Mutating a minibinder against an SMI1/KNR4 family protein

A tryptophan stands near one end of the binding site on the target, an SMI1/KNR4 family protein from Bacillota. From it runs a helical surface that mixes hydrophobic and charged side chains. The binder is a 93-residue minibinder. Every structure and binding outcome here comes from computation, not measurement.

Target sequence: MNYGIEINGFNYPKAYLKAIELNLVDFDNWYFIEADQATRRYQSLSDRFPTRKLVPFARRDDNDDIACFEIGKGKVVQIIHDFTTEGYEQRGQFMDLWAWMQYALDELIDDERLISEE

Starting binder: SRRRFERILRLYKIRILELLKEAVRRKDEELFDSVLEGFYHYSEAQDLVLERFEESDDIDEEEALSLMREKADEVKNEEVKEIIEEAIRELFG

Folding the sequences together gives this model.
């Protein structure tokens, strides 16, 4: 299995498991993080933001933004700007994976339209 | 020509992505599943067709049509299938 990591006390939302099942893991600007990188980033995020339990699942290709679930916060997707000072990391949030995916798809469609107009 | 094919294939890809976006907005997992399946088949066809242009100066239109029809036949979602058929008509009609 290339995706997901085992974390005591955490279960991935059903929507995440469905996205993996369908291999919906690459949206050009956003892509899902494979298990080995997710393990390393989970530890790094835990070290940098010790009051949070952030479970990274996707990364934005063109900056340091990471999409995360957060233990104890249900289905919410947190957008975290990595490599910043503790307390300044939060860039946004989405109600659930589907809301985040809507945003990722909007960006993909915008990029495709721009290329088609060139 | 490659430029014409690429442009047309991309415009119809966008139409399929709009359907996928609608399925996500509605949180309709069955619709999402079927549209996503169609999107992957279309994208694979697009890649195979455009790869032929990179291997030669011209494309074997019968081969390209055959590839697109093969991938269209694998699609379960009727709206995506119709979009692919429209792309075929614009490219090869």
């Amino acid at each position: 299995m290339n995706y997901g990591i085992e974390i005591n006390g955490f279960n991935y939302p059903k929507a995440y498991l469905k996205a993996i099942e369908l291999n919906l893991v690459d949206f050009d600007n956003w892509y899902f993080i494979e298990a080995d990188q997710a393990t390393r980033r989970y530890q790094s995020l835990s070290d940098r933001f010790p009051t949070r339990k952030l479970v990274p699942f996707a990364r934005r290709d063109d900056n340091d933004d990471i999409a995360c679930f957060e233990i104890g916060k249900g289905k919410v997707v947190q957008i975290i700007h990595d490599f910043t000072t503790e307390g300044y990391e939060q860039r946004g949030q989405f109600m659930d994976l589907w809301a985040w995916m809507q945003y990722a798809l909007d960006e993909l469609i915008d990029d495709e339209r721009l290329i088609s107009e060139e | 020509s490659r430029r014409r094919f690429e442009r047309i294939l991309r415009l119809y890809k966008i139409r399929i992505l709009e359907l996928l976006k609608e399925a996500v907005r509605r949180k309709d997992e069955e619709l999402f599943d079927s549209v996503l399946e169609g999107f992957y088949h279309y994208s694979e066809a697009q890649d195979l067709v455009l790869e032929r242009f990179e291997e030669s100066d011209d494309i074997d239109e019968e081969e390209a049509l055959s590839l697109m029809r093969e991938k269209a036949d694998e699609v379960k979602n009727e709206e995506v299938k119709e979009i692919i058929e429209e792309a075929i008509r614009e490219l090869f009609g």

In the starting model, binder helix 1 follows the target from W98 to S116, while helix 2 meets target W98 and a patch from K18 to L24. Each mutant is made from the baseline, the best design so far, and compared with it.

Q: Is the L20D mutant predicted to bind less well than the starting design?

A: Yes, far less well. Binder L20, in helix 1, rests against target L105, and aspartate still reaches that residue. The likely cost is a charge held against a hydrocarbon side chain, which cannot replace the water a carboxylate gives up.

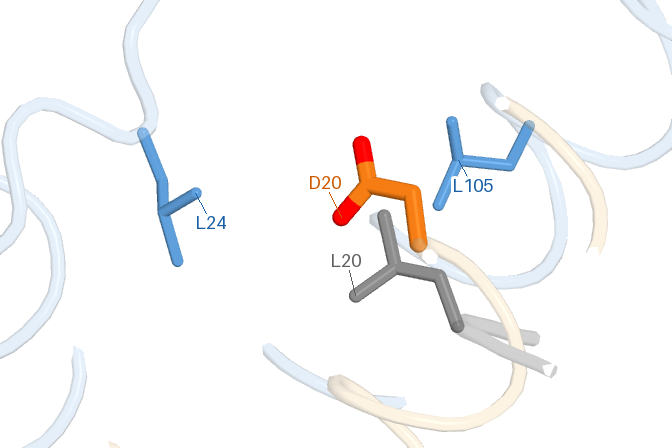
L20D near target L24 and L105, with the old side chain gray, the new one orange and target residues blue. Only one of the repeated predictions is pictured each time, with dashes for its possible hydrogen bonds; the description keeps to bonds found in a majority of the models.

Q: Is I14V bad news for binding?

A: Yes, predicted binding suffers. Either side chain at this helix 1 position touches target E112 and R113. Binder R3 and L11 gain contacts, but R10 stops packing against E112. Valine is one carbon smaller and may fill the space less snugly.

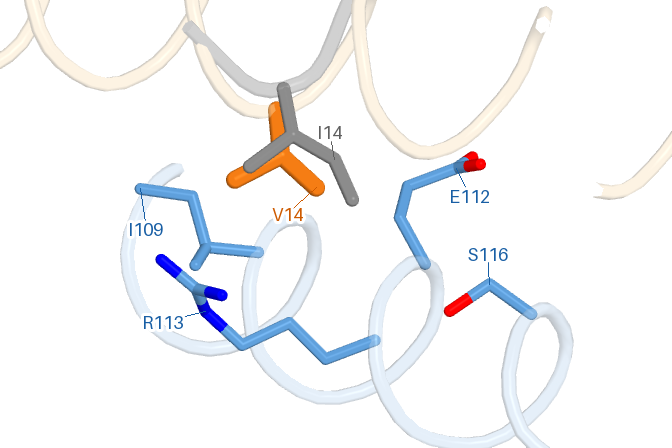
I14V with target I109, E112, R113 and S116.

Q: Is V24L a gain or a loss for binding?

A: A predicted loss. Leucine keeps valine's contacts from helix 1 to target W98, M101 and Q102. Despite gains elsewhere, binder K27 loses both its salt bridge to target D96 and its contact with W98, suggesting that the extra bulk displaces the neighbouring loop.

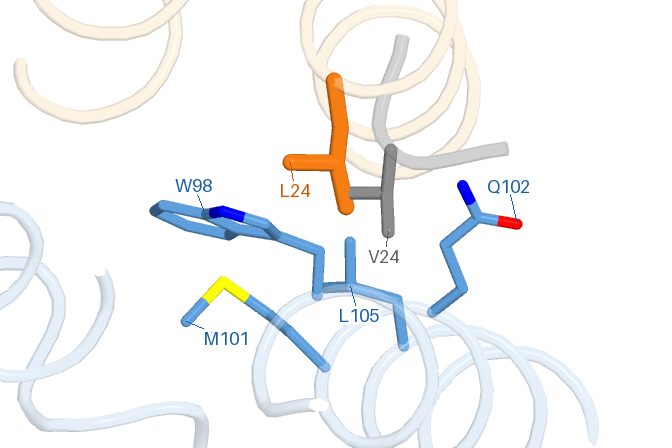
V24L with target W98, M101, Q102 and L105.

Q: Is L17P a favourable change?

A: No, it is predicted to be strongly unfavourable. Binder L17 lies against target L108 and I109. The mutant cannot be placed reliably on the target, so its contacts are unknown. Proline lacks a backbone NH and probably disrupts helix 1, besides removing a well-matched hydrophobic side chain.

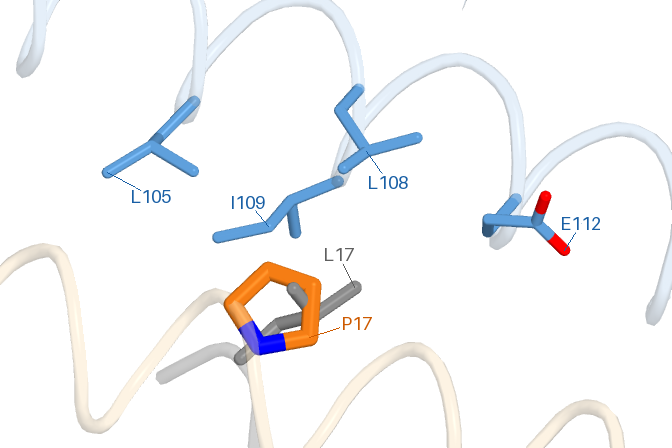
L17P with target L105, L108, I109 and E112.

Q: Does L20H make the binder stick better?

A: No, modelled binding is far worse. Histidine still meets target L105, while binder R10 loses its packing against target E112. Together with L20D, this suggests that touching L105 is not enough: the side chain should also be nonpolar.

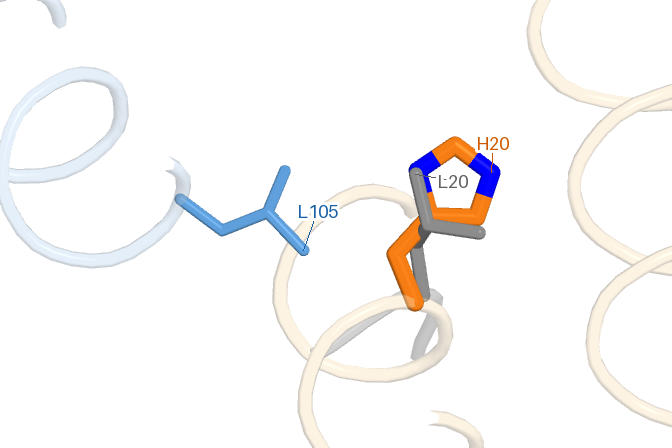
L20H beside target L105.

Q: Does the V24A mutant bind less well than the baseline?

A: No, it is predicted to bind better. Valine touches target W98, M101 and Q102, whereas alanine touches only W98. Since the larger leucine does worse, a plausible reading is that space is tight and a small residue lets the helices settle together. V24A joins the baseline.

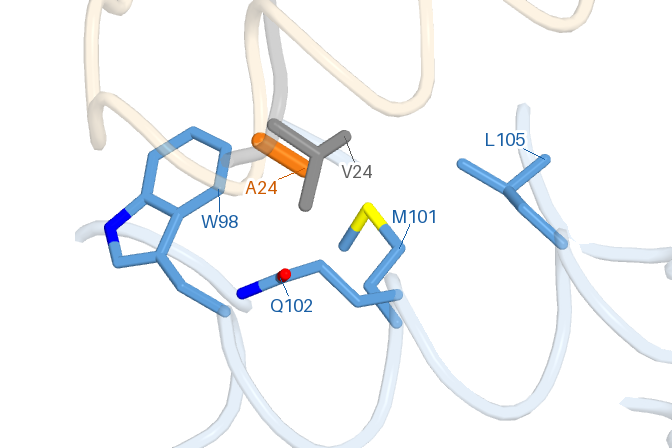
V24A with target W98, M101, Q102 and L105.

Q: Is Y40E bad news for binding?

A: No, the prediction is about neutral. Binder Y40, in helix 2, hydrogen bonds to the backbone of target L22, N23 and L24, while glutamate only grazes L22. Binder K13 gains packing against target E112, and binder F32 loses L22. The changes may offset one another, and the baseline keeps tyrosine.

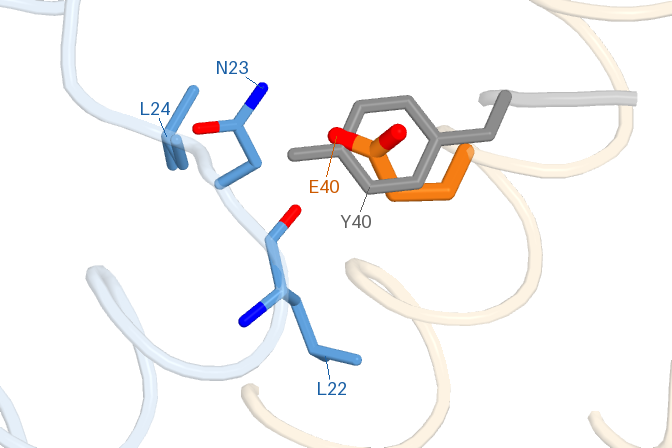
Y40E with target L22, N23 and L24.

Q: Does R10M count as a gain or a loss?

A: A loss in predicted binding. Binder R10, in helix 1, lies along target E112, I115 and S116 and forms a salt bridge with E112. Methionine still touches E112 and S116 but gives up I115 and the charge pair. A long side chain alone seems insufficient.

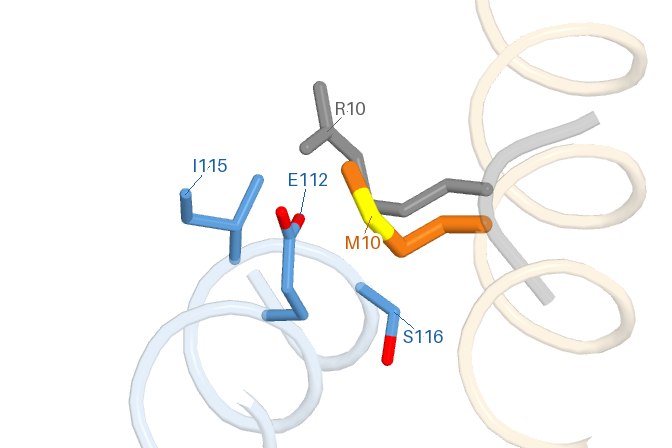
R10M with target E112, I115 and S116.

Q: Is K27Y favourable for binding the target?

A: No, the prediction is much worse. From the loop after helix 1, binder K27 pairs with target D96 and leans on W98. Tyrosine keeps only the W98 contact, and binder R7 also loses its hydrogen bond to the backbone of target S116. An aromatic ring apparently cannot make up for the salt bridge.

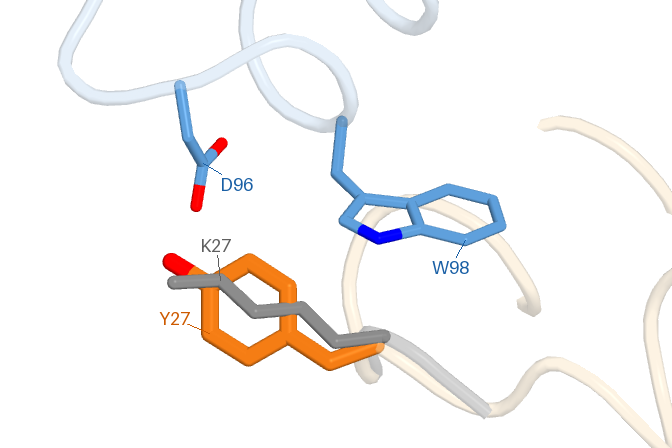
K27Y with target D96 and W98.

Q: Does L65K help the binder stick to the target?

A: Yes, it improves predicted binding. Position 65 lies in binder helix 3, where neither residue makes a lasting target contact. Binder K13 gains packing against target E112, but the contacts do not really explain the improvement. L65K is carried forward with V24A.

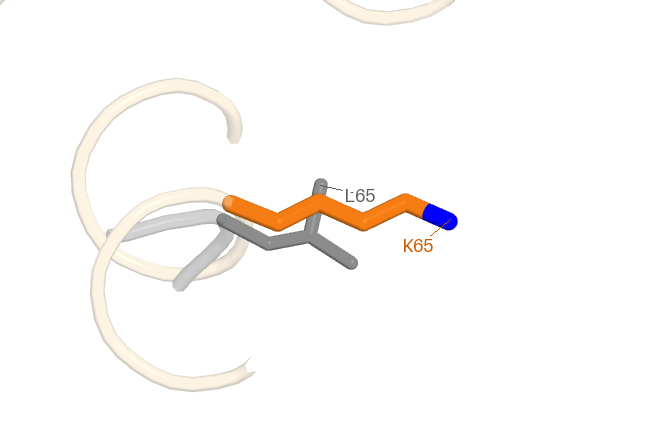
L65K, with no target residue close enough to be drawn.

Q: On this baseline, does the Y40E mutant bind less well?

A: Yes, less well in the model. Tyrosine here hydrogen bonds to the backbone of target L22 and N23, and glutamate holds no consistent contact. Losing those bonds may be the cost, though the same mutation is neutral before L65K, and the contacts do not settle why.

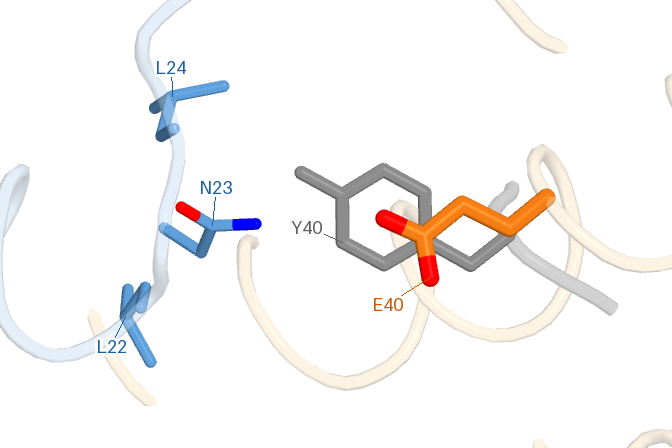
Y40E beside target L22, N23 and L24.

Q: Does I14K spell trouble for binding?

A: Yes, predicted binding falls sharply. Isoleucine sits against target E112 and R113, whereas lysine merely brushes I109 and R113. Binder R10 and K13 also lose packing against the target. Repulsion from R113 may contribute, and with I14V the result suggests that both isoleucine's size and its nonpolar character matter.

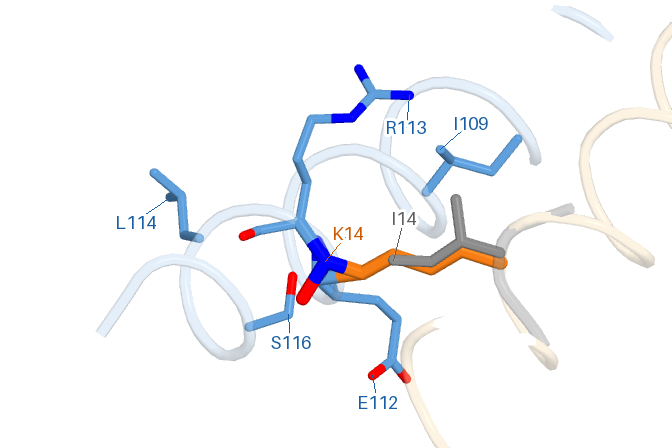
I14K with target I109, E112, R113, L114 and S116.

Q: Is the K21V mutant a gain or a loss?

A: A computed loss. Binder K21, in helix 1, stretches across target Q102, L105, D106 and I109, forming a salt bridge with D106. Valine reaches only L105, and binder E18 loses contact with I109. Lysine probably suits this mixed surface because it offers both a hydrocarbon stem and a charged tip.

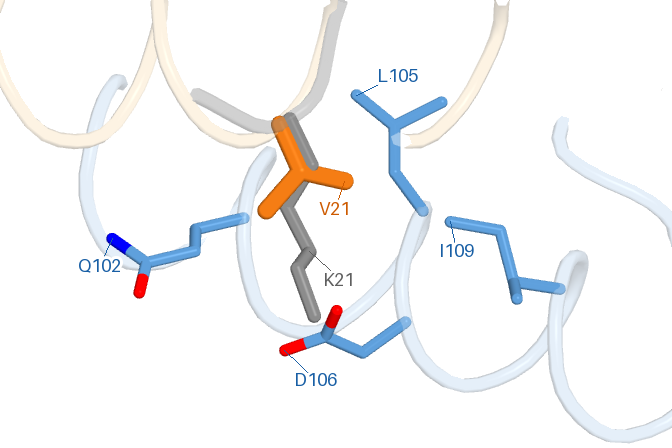
K21V with target Q102, L105, D106 and I109.

Q: Is E29D a favourable mutation?

A: No, it is predicted to be unfavourable. Binder E29, in helix 2, contacts target K18 and W98, while aspartate scarcely reaches W98. The charge is unchanged, so the shorter reach is the likely cause.

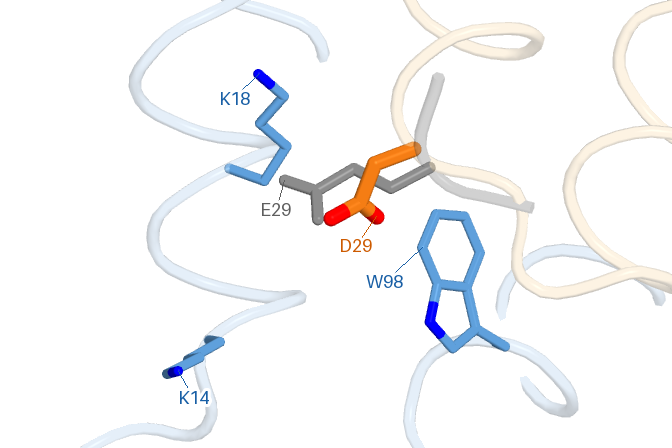
E29D with target K14, K18 and W98.

Q: Does A24K make the binder hold on better?

A: No, predicted binding is far worse. Alanine tucks against target W98, and the lysine mutant yields no trustworthy bound arrangement. Alanine does better than valine, leucine and lysine at this position, which fits a space too tight for a long, charged side chain.

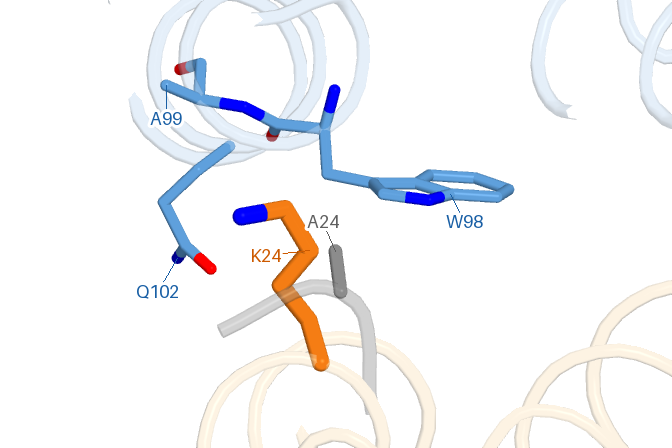
A24K with target W98, A99 and Q102.

Q: Does the E18N mutant bind less well than the baseline?

A: No, it is expected to bind about as well. Binder E18, in helix 1, touches target I109 and forms a salt bridge with R113. Asparagine only skims both, and binder E29 loses contact with target W98. This salt bridge appears to add little, perhaps because water competes for the charges. The baseline keeps E18.

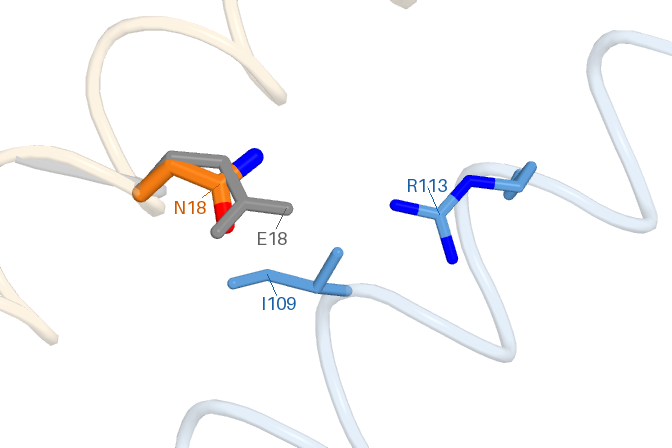
E18N with target I109 and R113.

Q: Is D33F bad news for binding?

A: No, good news: predicted binding rises. Binder D33, in helix 2, touches target K18 and L22 and pairs with the charge of K18. Phenylalanine instead lies against target K14, A15 and K18, where the alanine and lysine stems plausibly give the ring a nonpolar bed.

Other contacts shift too. Binder A24 moves from target W98 to M101 and Q102, and binder K27 adds packing against target D96. Binder F32 loses target L24, and binder Y40 loses its hydrogen bond to target N23. D33F joins the baseline.

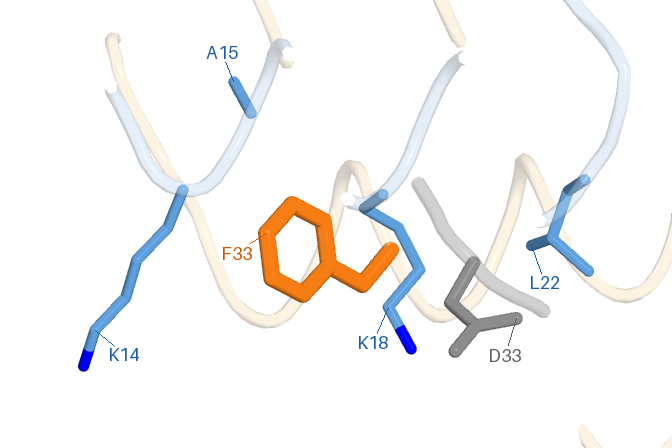
D33F with target K14, A15, K18 and L22.

Q: Is E37A a gain or a loss for binding?

A: A predicted loss. At this helix 2 position, glutamate grazes target L22 and alanine grazes target L24, so direct contacts explain little. Binder F33 gains target A19 and L22, binder A24 returns from M101 and Q102 to W98, and binder R10 loses packing against target E112. The binder may be seated differently.

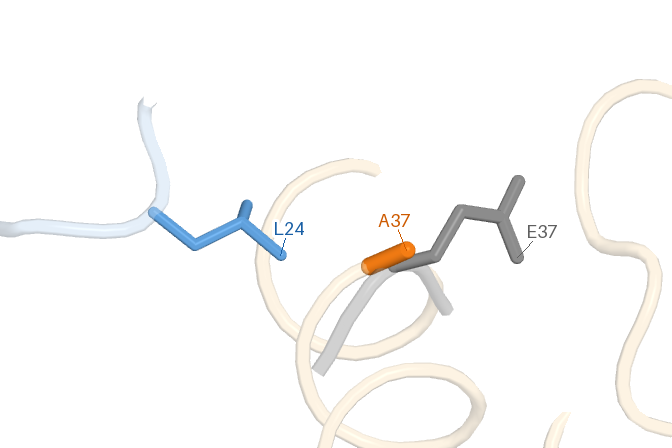
E37A near target L24, with the old binder laid onto the new pose.

The best design overall is V24A/L65K/D33F. It is predicted to bind far better than the start, and its interface is modelled with confidence.

Final binder: SRRRFERILRLYKIRILELLKEAARRKDEELFFSVLEGFYHYSEAQDLVLERFEESDDIDEEEAKSLMREKADEVKNEEVKEIIEEAIRELFG

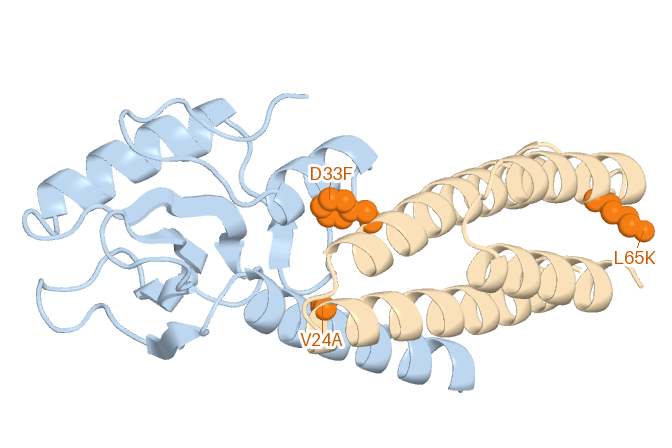
The whole final complex, with the target pale blue, the binder pale orange and the side chains of V24A/L65K/D33F as orange spheres.

The predictions favor a binder whose helix 1 lays nonpolar side chains along the target helix: isoleucine at 14 against E112 and R113, leucine at 17 against L108 and I109, leucine at 20 near L105, and a small alanine at 24. Around these, they favor long, positive side chains facing target acids, with binder R10 at E112, K21 at D106 and K27 at D96. Binder K13 also pairs with E112 but is untested.

On helix 2, they favor glutamate's reach at 29 and phenylalanine at 33, against target K14, A15 and K18. Binder F32 and L36 supply hydrophobic contacts whose worth is untested. Binder E37, Y40 and, in helix 3, K65 are worth keeping for less clear reasons, while position 18 tolerates asparagine. The changes predicted to cost most, and so the first to avoid, are polar residues at 20, lysine at 14 or 24, proline at 17, and tyrosine in place of the loop lysine at 27.